Minibinder design against a TACK group archease

Target, protein archease from the TACK group: MGRRFLELEADVGFEVWAEDLNSLFEEAALSMYEIMVDVEKVERSIERHISVSAPDIEMLLHHWLSELLFITDVERIVFSDFEVKISGNDLEGRAWGEFIDVERHNPKTEIKAVTYHKLSVREEGGVWRCTVVLDI

Starting binder, 70 residues: NKLEEIEELLEELEEYIEEMIEHIEDYEEYLEDNPEASYMDIMEEVDEYRFLQKEVLKEIRDIILELAAA

Predicted starting complex, target first:
Amino acid sequence: MGRRFLELEADVGFEVWAEDLNSLFEEAALSMYEIMVDVEKVERSIERHISVSAPDIEMLLHHWLSELLFITDVERIVFSDFEVKISGNDLEGRAWGEFIDVERHNPKTEIKAVTYHKLSVREEGGVWRCTVVLDI
Amino acid sequence: NKLEEIEELLEELEEYIEEMIEHIEDYEEYLEDNPEASYMDIMEEVDEYRFLQKEVLKEIRDIILELAAA
Repeated sequence: MGRRFLELEADVGFEVWAEDLNSLFEEAALSMYEIMVDVEKVERSIERHISVSAPDIEMLLHHWLSELLFITDVERIVFSDFEVKISGNDLEGRAWGEFIDVERHNPKTEIKAVTYHKLSVREEGGVWRCTVVLDI
Repeated sequence: NKLEEIEELLEELEEYIEEMIEHIEDYEEYLEDNPEASYMDIMEEVDEYRFLQKEVLKEIRDIILELAAA
């Protein structure tokens, strides 16, 4: 009898900080896309609207990032600019980008999912921080 | 025909969305009586439905692209 554990991929993540929650969520989205592409090479010709709700702020962040990733996977759009407005449990967002251009955007890492591992959002001393781990 | 294929895929998508919503609603009722229960368990099931929805949408996209290229 025996068993074997498989190590498939290393996860990747980021920590982000900002002076308010709207800016925190905007920076988190930008950090996620910087992992995937050269964000500074992505033009803002296409706009998408995102509306999500969640029972707490960590799940709201998860839903925000996951909806952006969903759009990228389905429509082949990558985003480089974001606007977030959080009100209670609700988030209304806007994202700007363009269809992926393999030559100009220089794809880096494919993200399969936003995980719940070590997902956190906290405020200390007037600074908001979050940690996000991505499945690649 | 391709239009009928898209219509069938839209019905499948709607079913996945409805099933996902039912699971969320059932779990929200469960949480009212079980405040220490983990929200993470329902989110993993939701993620599975979101994956299925995504795969259906990618299939619809591919059909549309075939029609546009013809």

The binder has two helices and meets the target with helix 2. At one end of the site, binder Y39, M40, M43 and D47 lie against a patch formed by target P55, M59, H63 and Y116. Further along, binder R50, K54, L57 and K58 follow a target helix on which nonpolar F70 and V74 sit beside acidic E67 and D73. Binder R61 reaches the end of that helix and target R76 in the adjoining loop.

All structures and binding changes here are a computer model's predictions, with nothing measured. Each round mutates the parent, meaning the best design so far.

Round 1. M40F/M43R replaces two helix 2 methionines that rest on target Y116, with M40 also touching target M59, and M43 target H63. The variant underperforms the parent in silico and is dropped. Both new side chains still reach Y116, but their contacts with M59 and H63 are gone. Flexible, nonpolar methionine may fill this patch better than a rigid ring or a charged group does, though either mutation could be responsible.

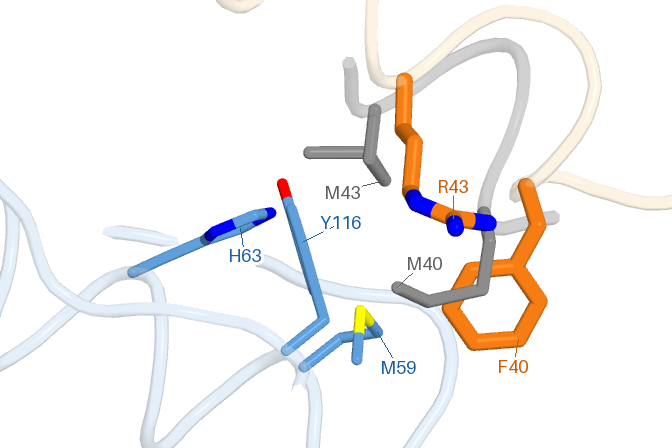
Binder mutations M43R and M40F near target M59, H63 and Y116, with old side chains in gray, new ones in orange and target residues in blue. Throughout, dashed lines are the polar contacts of just the one model drawn; the description keeps to bonds found in a majority of the models.

Round 2. In the parent, binder D47 lies against target Y116 and hydrogen-bonds to it, while binder L57 covers target F70 and V74. D47M/L57A underperforms in silico by a wide margin. The model cannot place this variant reliably, so its contacts are unknown. Losing the aspartate's hydrogen bond, the leucine's nonpolar bulk, or both is a plausible cause.

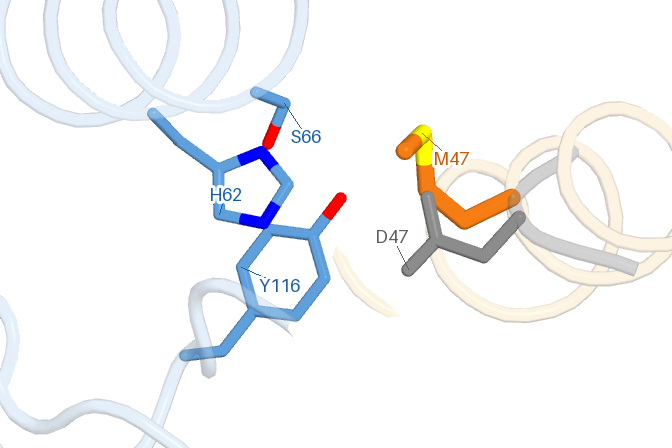
Binder mutation D47M with target H62, S66 and Y116.

Round 3. D47Y/K54T changes the same aspartate at target Y116, along with binder K54, which leans on target F70 and forms a salt bridge with target D73. In silico, the pair greatly underperforms the parent, and no dependable binding geometry emerges. Tyrosine may be too large for the aspartate's place, and short, neutral threonine cannot supply a salt bridge.

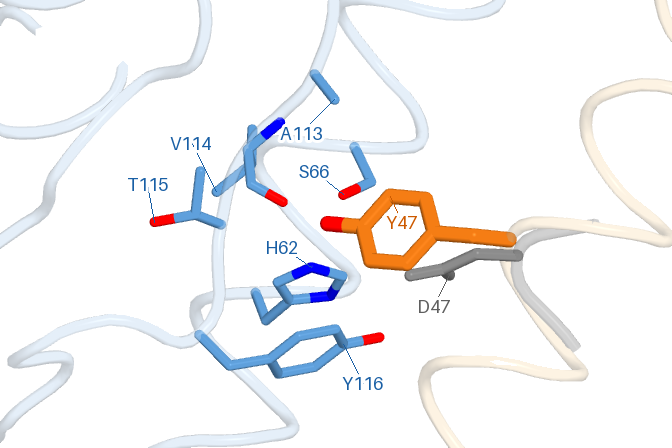
Binder mutation D47Y, with the variant laid onto the parent's pose, near target H62, S66, A113, V114, T115 and Y116.

Round 4. M40A/D47E trims the binder methionine that touches target M59 and Y116, and lengthens the acid that bonds to Y116. This variant underperforms in silico, so the starting design remains the parent. Its placement on the target is uncertain. Keeping a negative charge at position 47 is not sufficient in this pairing, perhaps because reach matters or because alanine gives up too much packing.

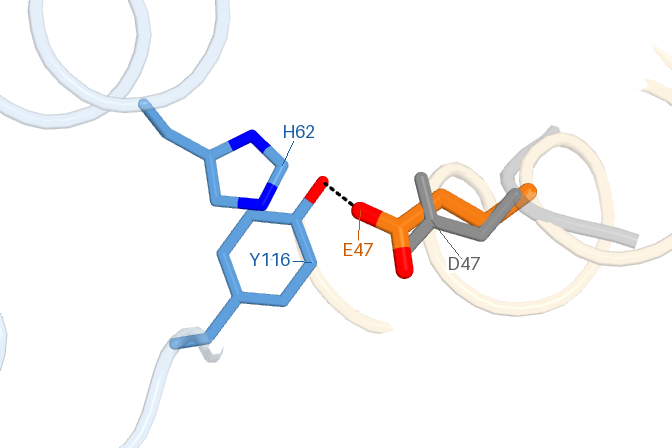
Binder mutation D47E beside target H62 and Y116.

Round 5. Binder K58 lies against target V74, whereas the binder's terminal A70 has no lasting target contact. K58I/A70Q outperforms the parent in silico, and both mutations carry forward. I58 keeps the contact with V74, Q70 stays free of the target, and binder Y39 loses its contact with target M59. A branched hydrocarbon probably suits valine better than lysine does, although a contribution from Q70 cannot be excluded.

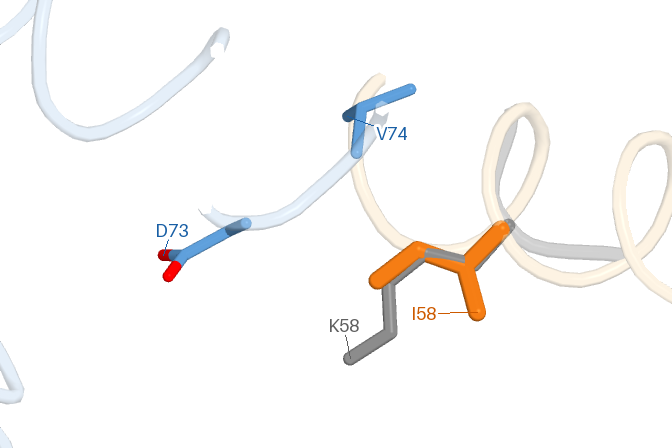
Binder mutation K58I next to target D73 and V74.

Round 6. E5R/I58K reverses a helix 1 charge away from the interface and returns binder I58, which sits on target V74, to lysine. The result underperforms in silico and is set aside. K58 still touches V74, and R5 finds no steady partner. Since Q70 is retained, this supports a preference for isoleucine at position 58, but E5R prevents a clean comparison.

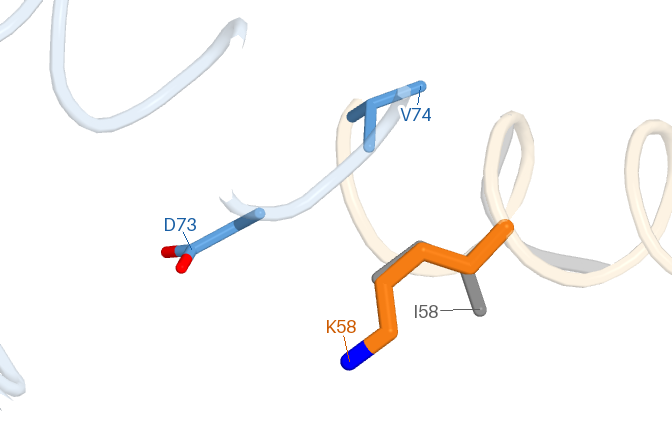
Binder mutation I58K next to target D73 and V74.

Round 7. L65E puts an acid late in binder helix 2, where the leucine makes no consistent target contact. It outperforms the parent in silico and is kept. E65 now forms a salt bridge with target R76. As the only mutation, it accounts for the gain, probably by extending the interface and perhaps by offsetting the repulsion between target R76 and binder R61.

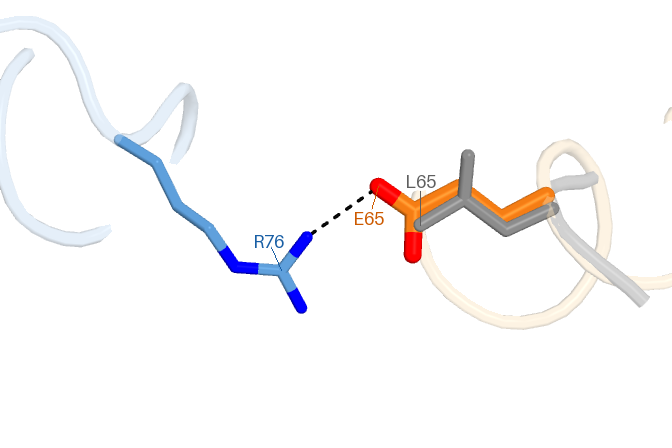
Binder mutation L65E with target R76.

Round 8. H23V/L31A alters two residues of binder helix 1, neither in regular contact with the target. The variant outperforms the parent in silico and takes its place. V23 and A31 also stay off the target, but binder Y39 gains a hydrogen bond to target H63. A small shift in how the binder's helices settle is possible. The contacts at the mutated positions do not explain the gain or show which mutation matters.

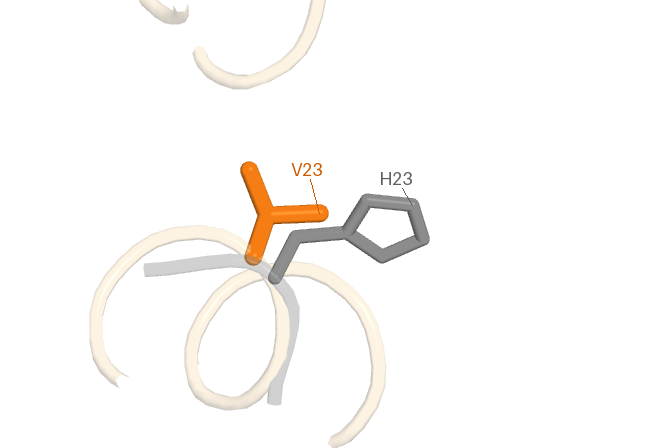
Binder mutation H23V, with no target residue close enough to draw.

Round 9. M43W/R50N acts on both parts of the site. Binder M43 rests on target H63 and Y116, and binder R50 pairs with target E67 while lying against target F70. The variant underperforms heavily in silico, with no trustworthy pose. Asparagine lacks arginine's charge and reach, and tryptophan may crowd the space that methionine fills.

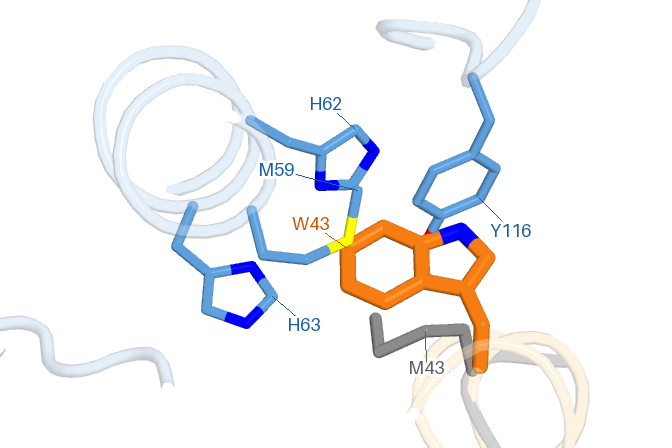
Binder mutation M43W, with the variant laid onto the parent's pose, near target M59, H62, H63 and Y116.

Round 10. R61D reverses the charge of a binder arginine that hydrogen-bonds to the backbone of target D73 and V74 and touches the similarly charged target R76. On its own, this mutation greatly underperforms the parent in silico. D61 only grazes V74. Although an acid might seem a good match for R76, aspartate is short and cannot donate hydrogen bonds to backbone carbonyls. Arginine's hold on the end of the target helix appears to outweigh the nearby repulsion.

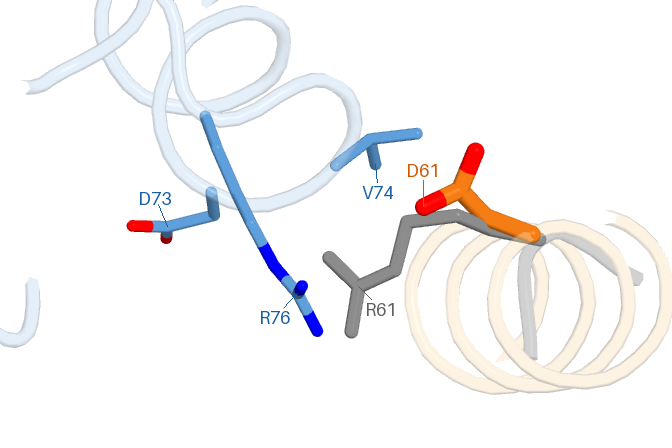
Binder mutation R61D with target D73, V74 and R76.

Round 11. D47Y/R61W places aromatic rings where binder D47 bonds to target Y116 and binder R61 bonds to the target backbone at D73 and V74. In silico it underperforms by a large margin. The modelled complex is too uncertain to read contacts from. The result fits the idea that added bulk cannot stand in for these polar interactions, without separating the two losses.

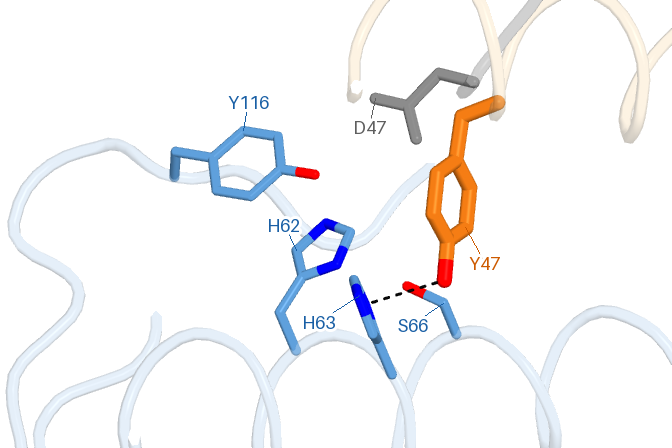
Binder mutation D47Y among target H62, H63, S66 and Y116.

Round 12. E19Q/E44Q neutralizes a glutamate on each binder helix, neither with a steady target partner. The variant performs about level with the parent in silico and is not adopted. The glutamines do not engage the target either, which suggests that these charges matter little to predicted binding.

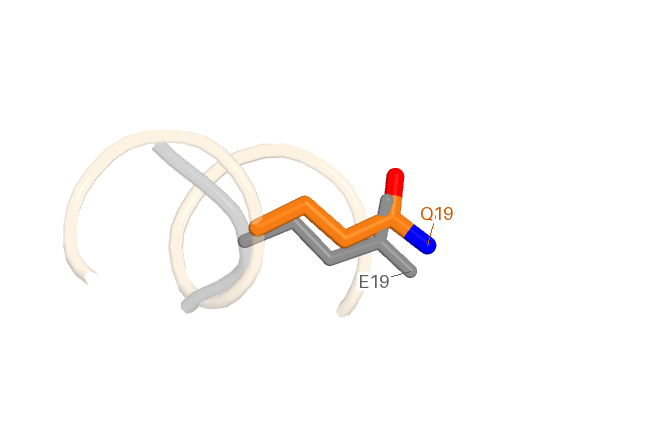
Binder mutation E19Q, with no target residue near enough to show.

Round 13. M43F/E65G changes the binder methionine on target H63 and Y116 and the glutamate paired with target R76. It strongly underperforms the parent in silico. F43 touches only Y116, G65 makes no lasting contact, and binder Y39 loses its hydrogen bond to H63. Both ends of the interface thus give something up, and glycine may also destabilize the binder helix.

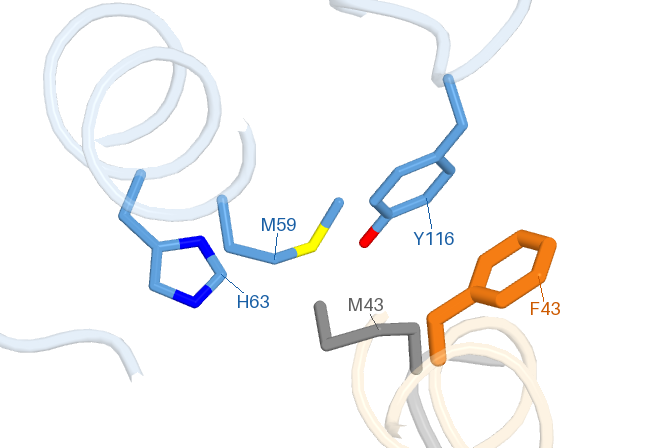
Binder mutation M43F with target M59, H63 and Y116.

Round 14. Binder R50 contacts target E67 and F70, and binder R61 contacts target D73, V74 and R76. Replacing both, as R50Y/R61N, gives a design that greatly underperforms in silico. No reliable arrangement of the complex is found. Tyrosine cannot form the salt bridge to E67, and asparagine is probably too short to reach the backbone, like aspartate in round 10.

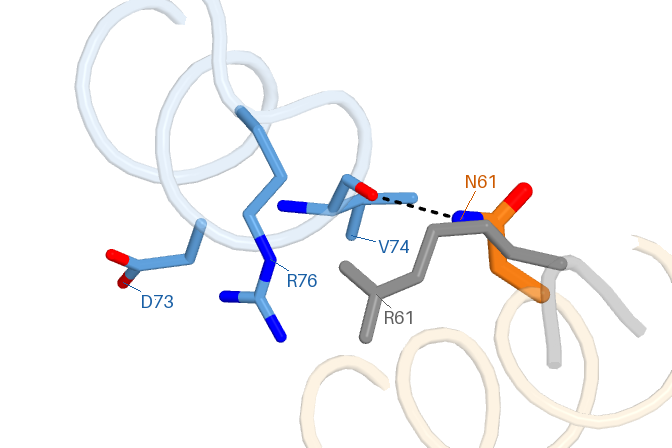
Binder mutation R61N with target D73, V74 and R76.

Round 15. I58A/D62K shrinks the binder isoleucine on target V74 and reverses the charge of binder D62, which just brushes target R76. The pair underperforms the parent severely in silico, and its position on the target is unresolved. Alanine would cover less of V74, while lysine would add positive charge near R76. Either could contribute.

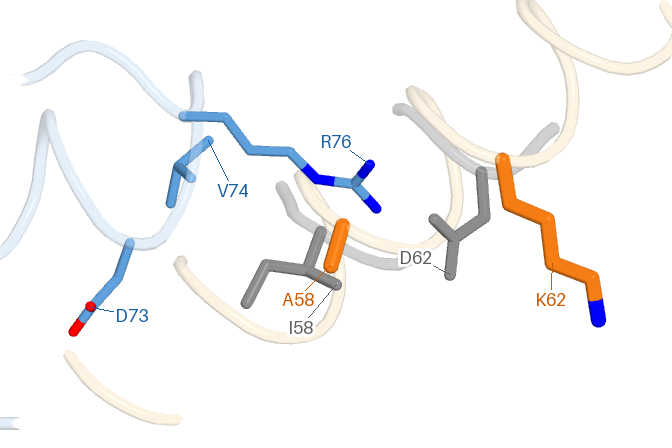
Binder mutations I58A and D62K near target D73, V74 and R76.

Round 16. E28L swaps an acid for a nonpolar residue on binder helix 1, at a position with no persistent target contact. In silico, the variant roughly matches the parent, which stays in place. L28 also remains clear of the target, probably explaining why the added hydrophobicity brings no benefit.

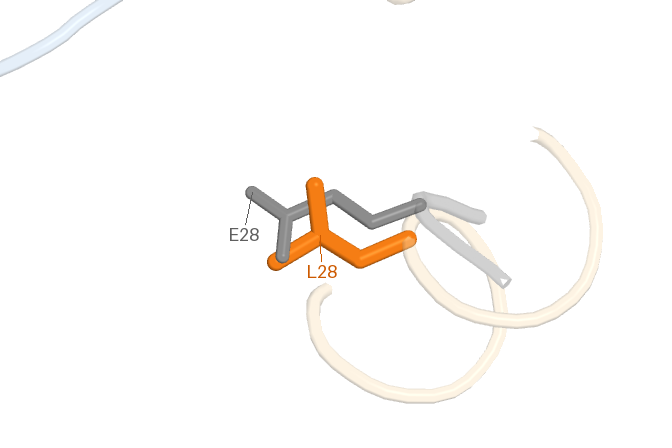
Binder mutation E28L, with no target residue within drawing distance.

Round 17. R50W/K54Y puts aromatics in place of two basic binder residues that lie on target F70 and form salt bridges with target E67 and D73, respectively. The variant underperforms in silico and is not kept. The binder adopts a different pose, with W50 against target T115 and Y116, and Y54 without a steady contact. The charge pairs may help set the binder's alignment along the target helix.

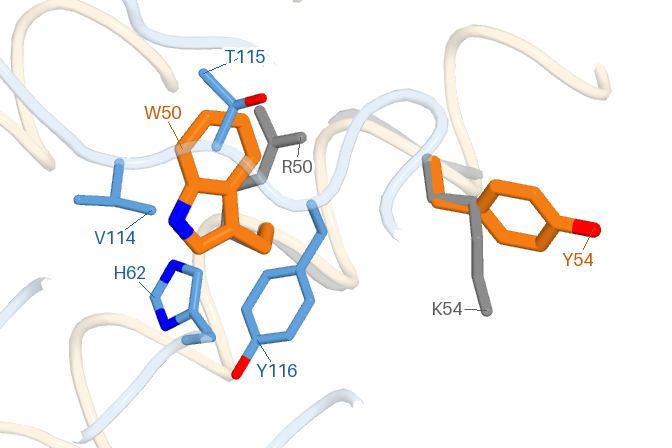
Binder mutations R50W and K54Y, with the parent laid onto the new pose, near target H62, V114, T115 and Y116.

The best design is the parent established in round 8, carrying H23V/L31A/K58I/L65E/A70Q. It far outperforms the starting binder in silico, and its interface is predicted with confidence.

Final binder: NKLEEIEELLEELEEYIEEMIEVIEDYEEYAEDNPEASYMDIMEEVDEYRFLQKEVLIEIRDIIEELAAQ

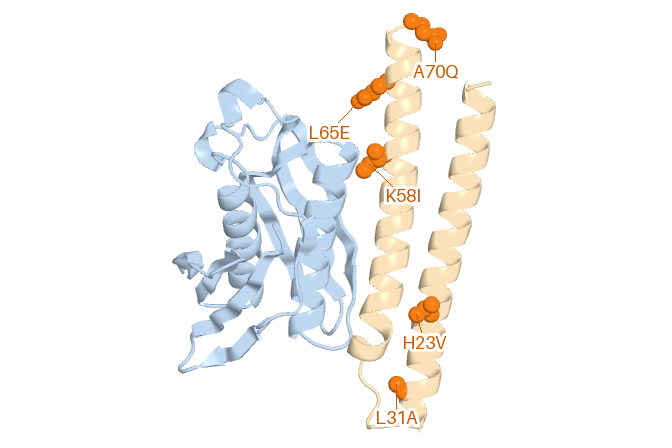
The whole final complex, with the target in pale blue, the binder in pale orange and side chains that differ from the start as orange spheres.

Against this target, the predictions favor a helical face that combines nonpolar packing with well-placed polar groups. At one end, binder Y39 lies on target P55, M59 and H63 and hydrogen-bonds to the histidine. Flexible methionines at binder positions 40 and 43 fill in around target M59, H63 and Y116, and a short acid at 47 bonds to Y116. In the middle, long basic side chains at binder positions 50 and 54 pair with target E67 and D73, and join binder Q53 and L57 around target F70. These preferences rest on the modelled contacts and, where tested, on paired mutations, so their individual weights are uncertain.

At the other end, the predictions favor sizeable aliphatic residues at binder positions 57 and 58 over target V74. The clearest evidence, from single mutations, is for arginine at 61 to bond to the target backbone and glutamate at 65 to pair with target R76. The predictions disfavor an aspartate at 61, as well as combinations that put aromatics in place of the interface methionines or charged residues, or that cut packing residues down to alanine. Removing negative charges away from the interface makes little computed difference, although H23V/L31A shows that positions without target contacts can still matter.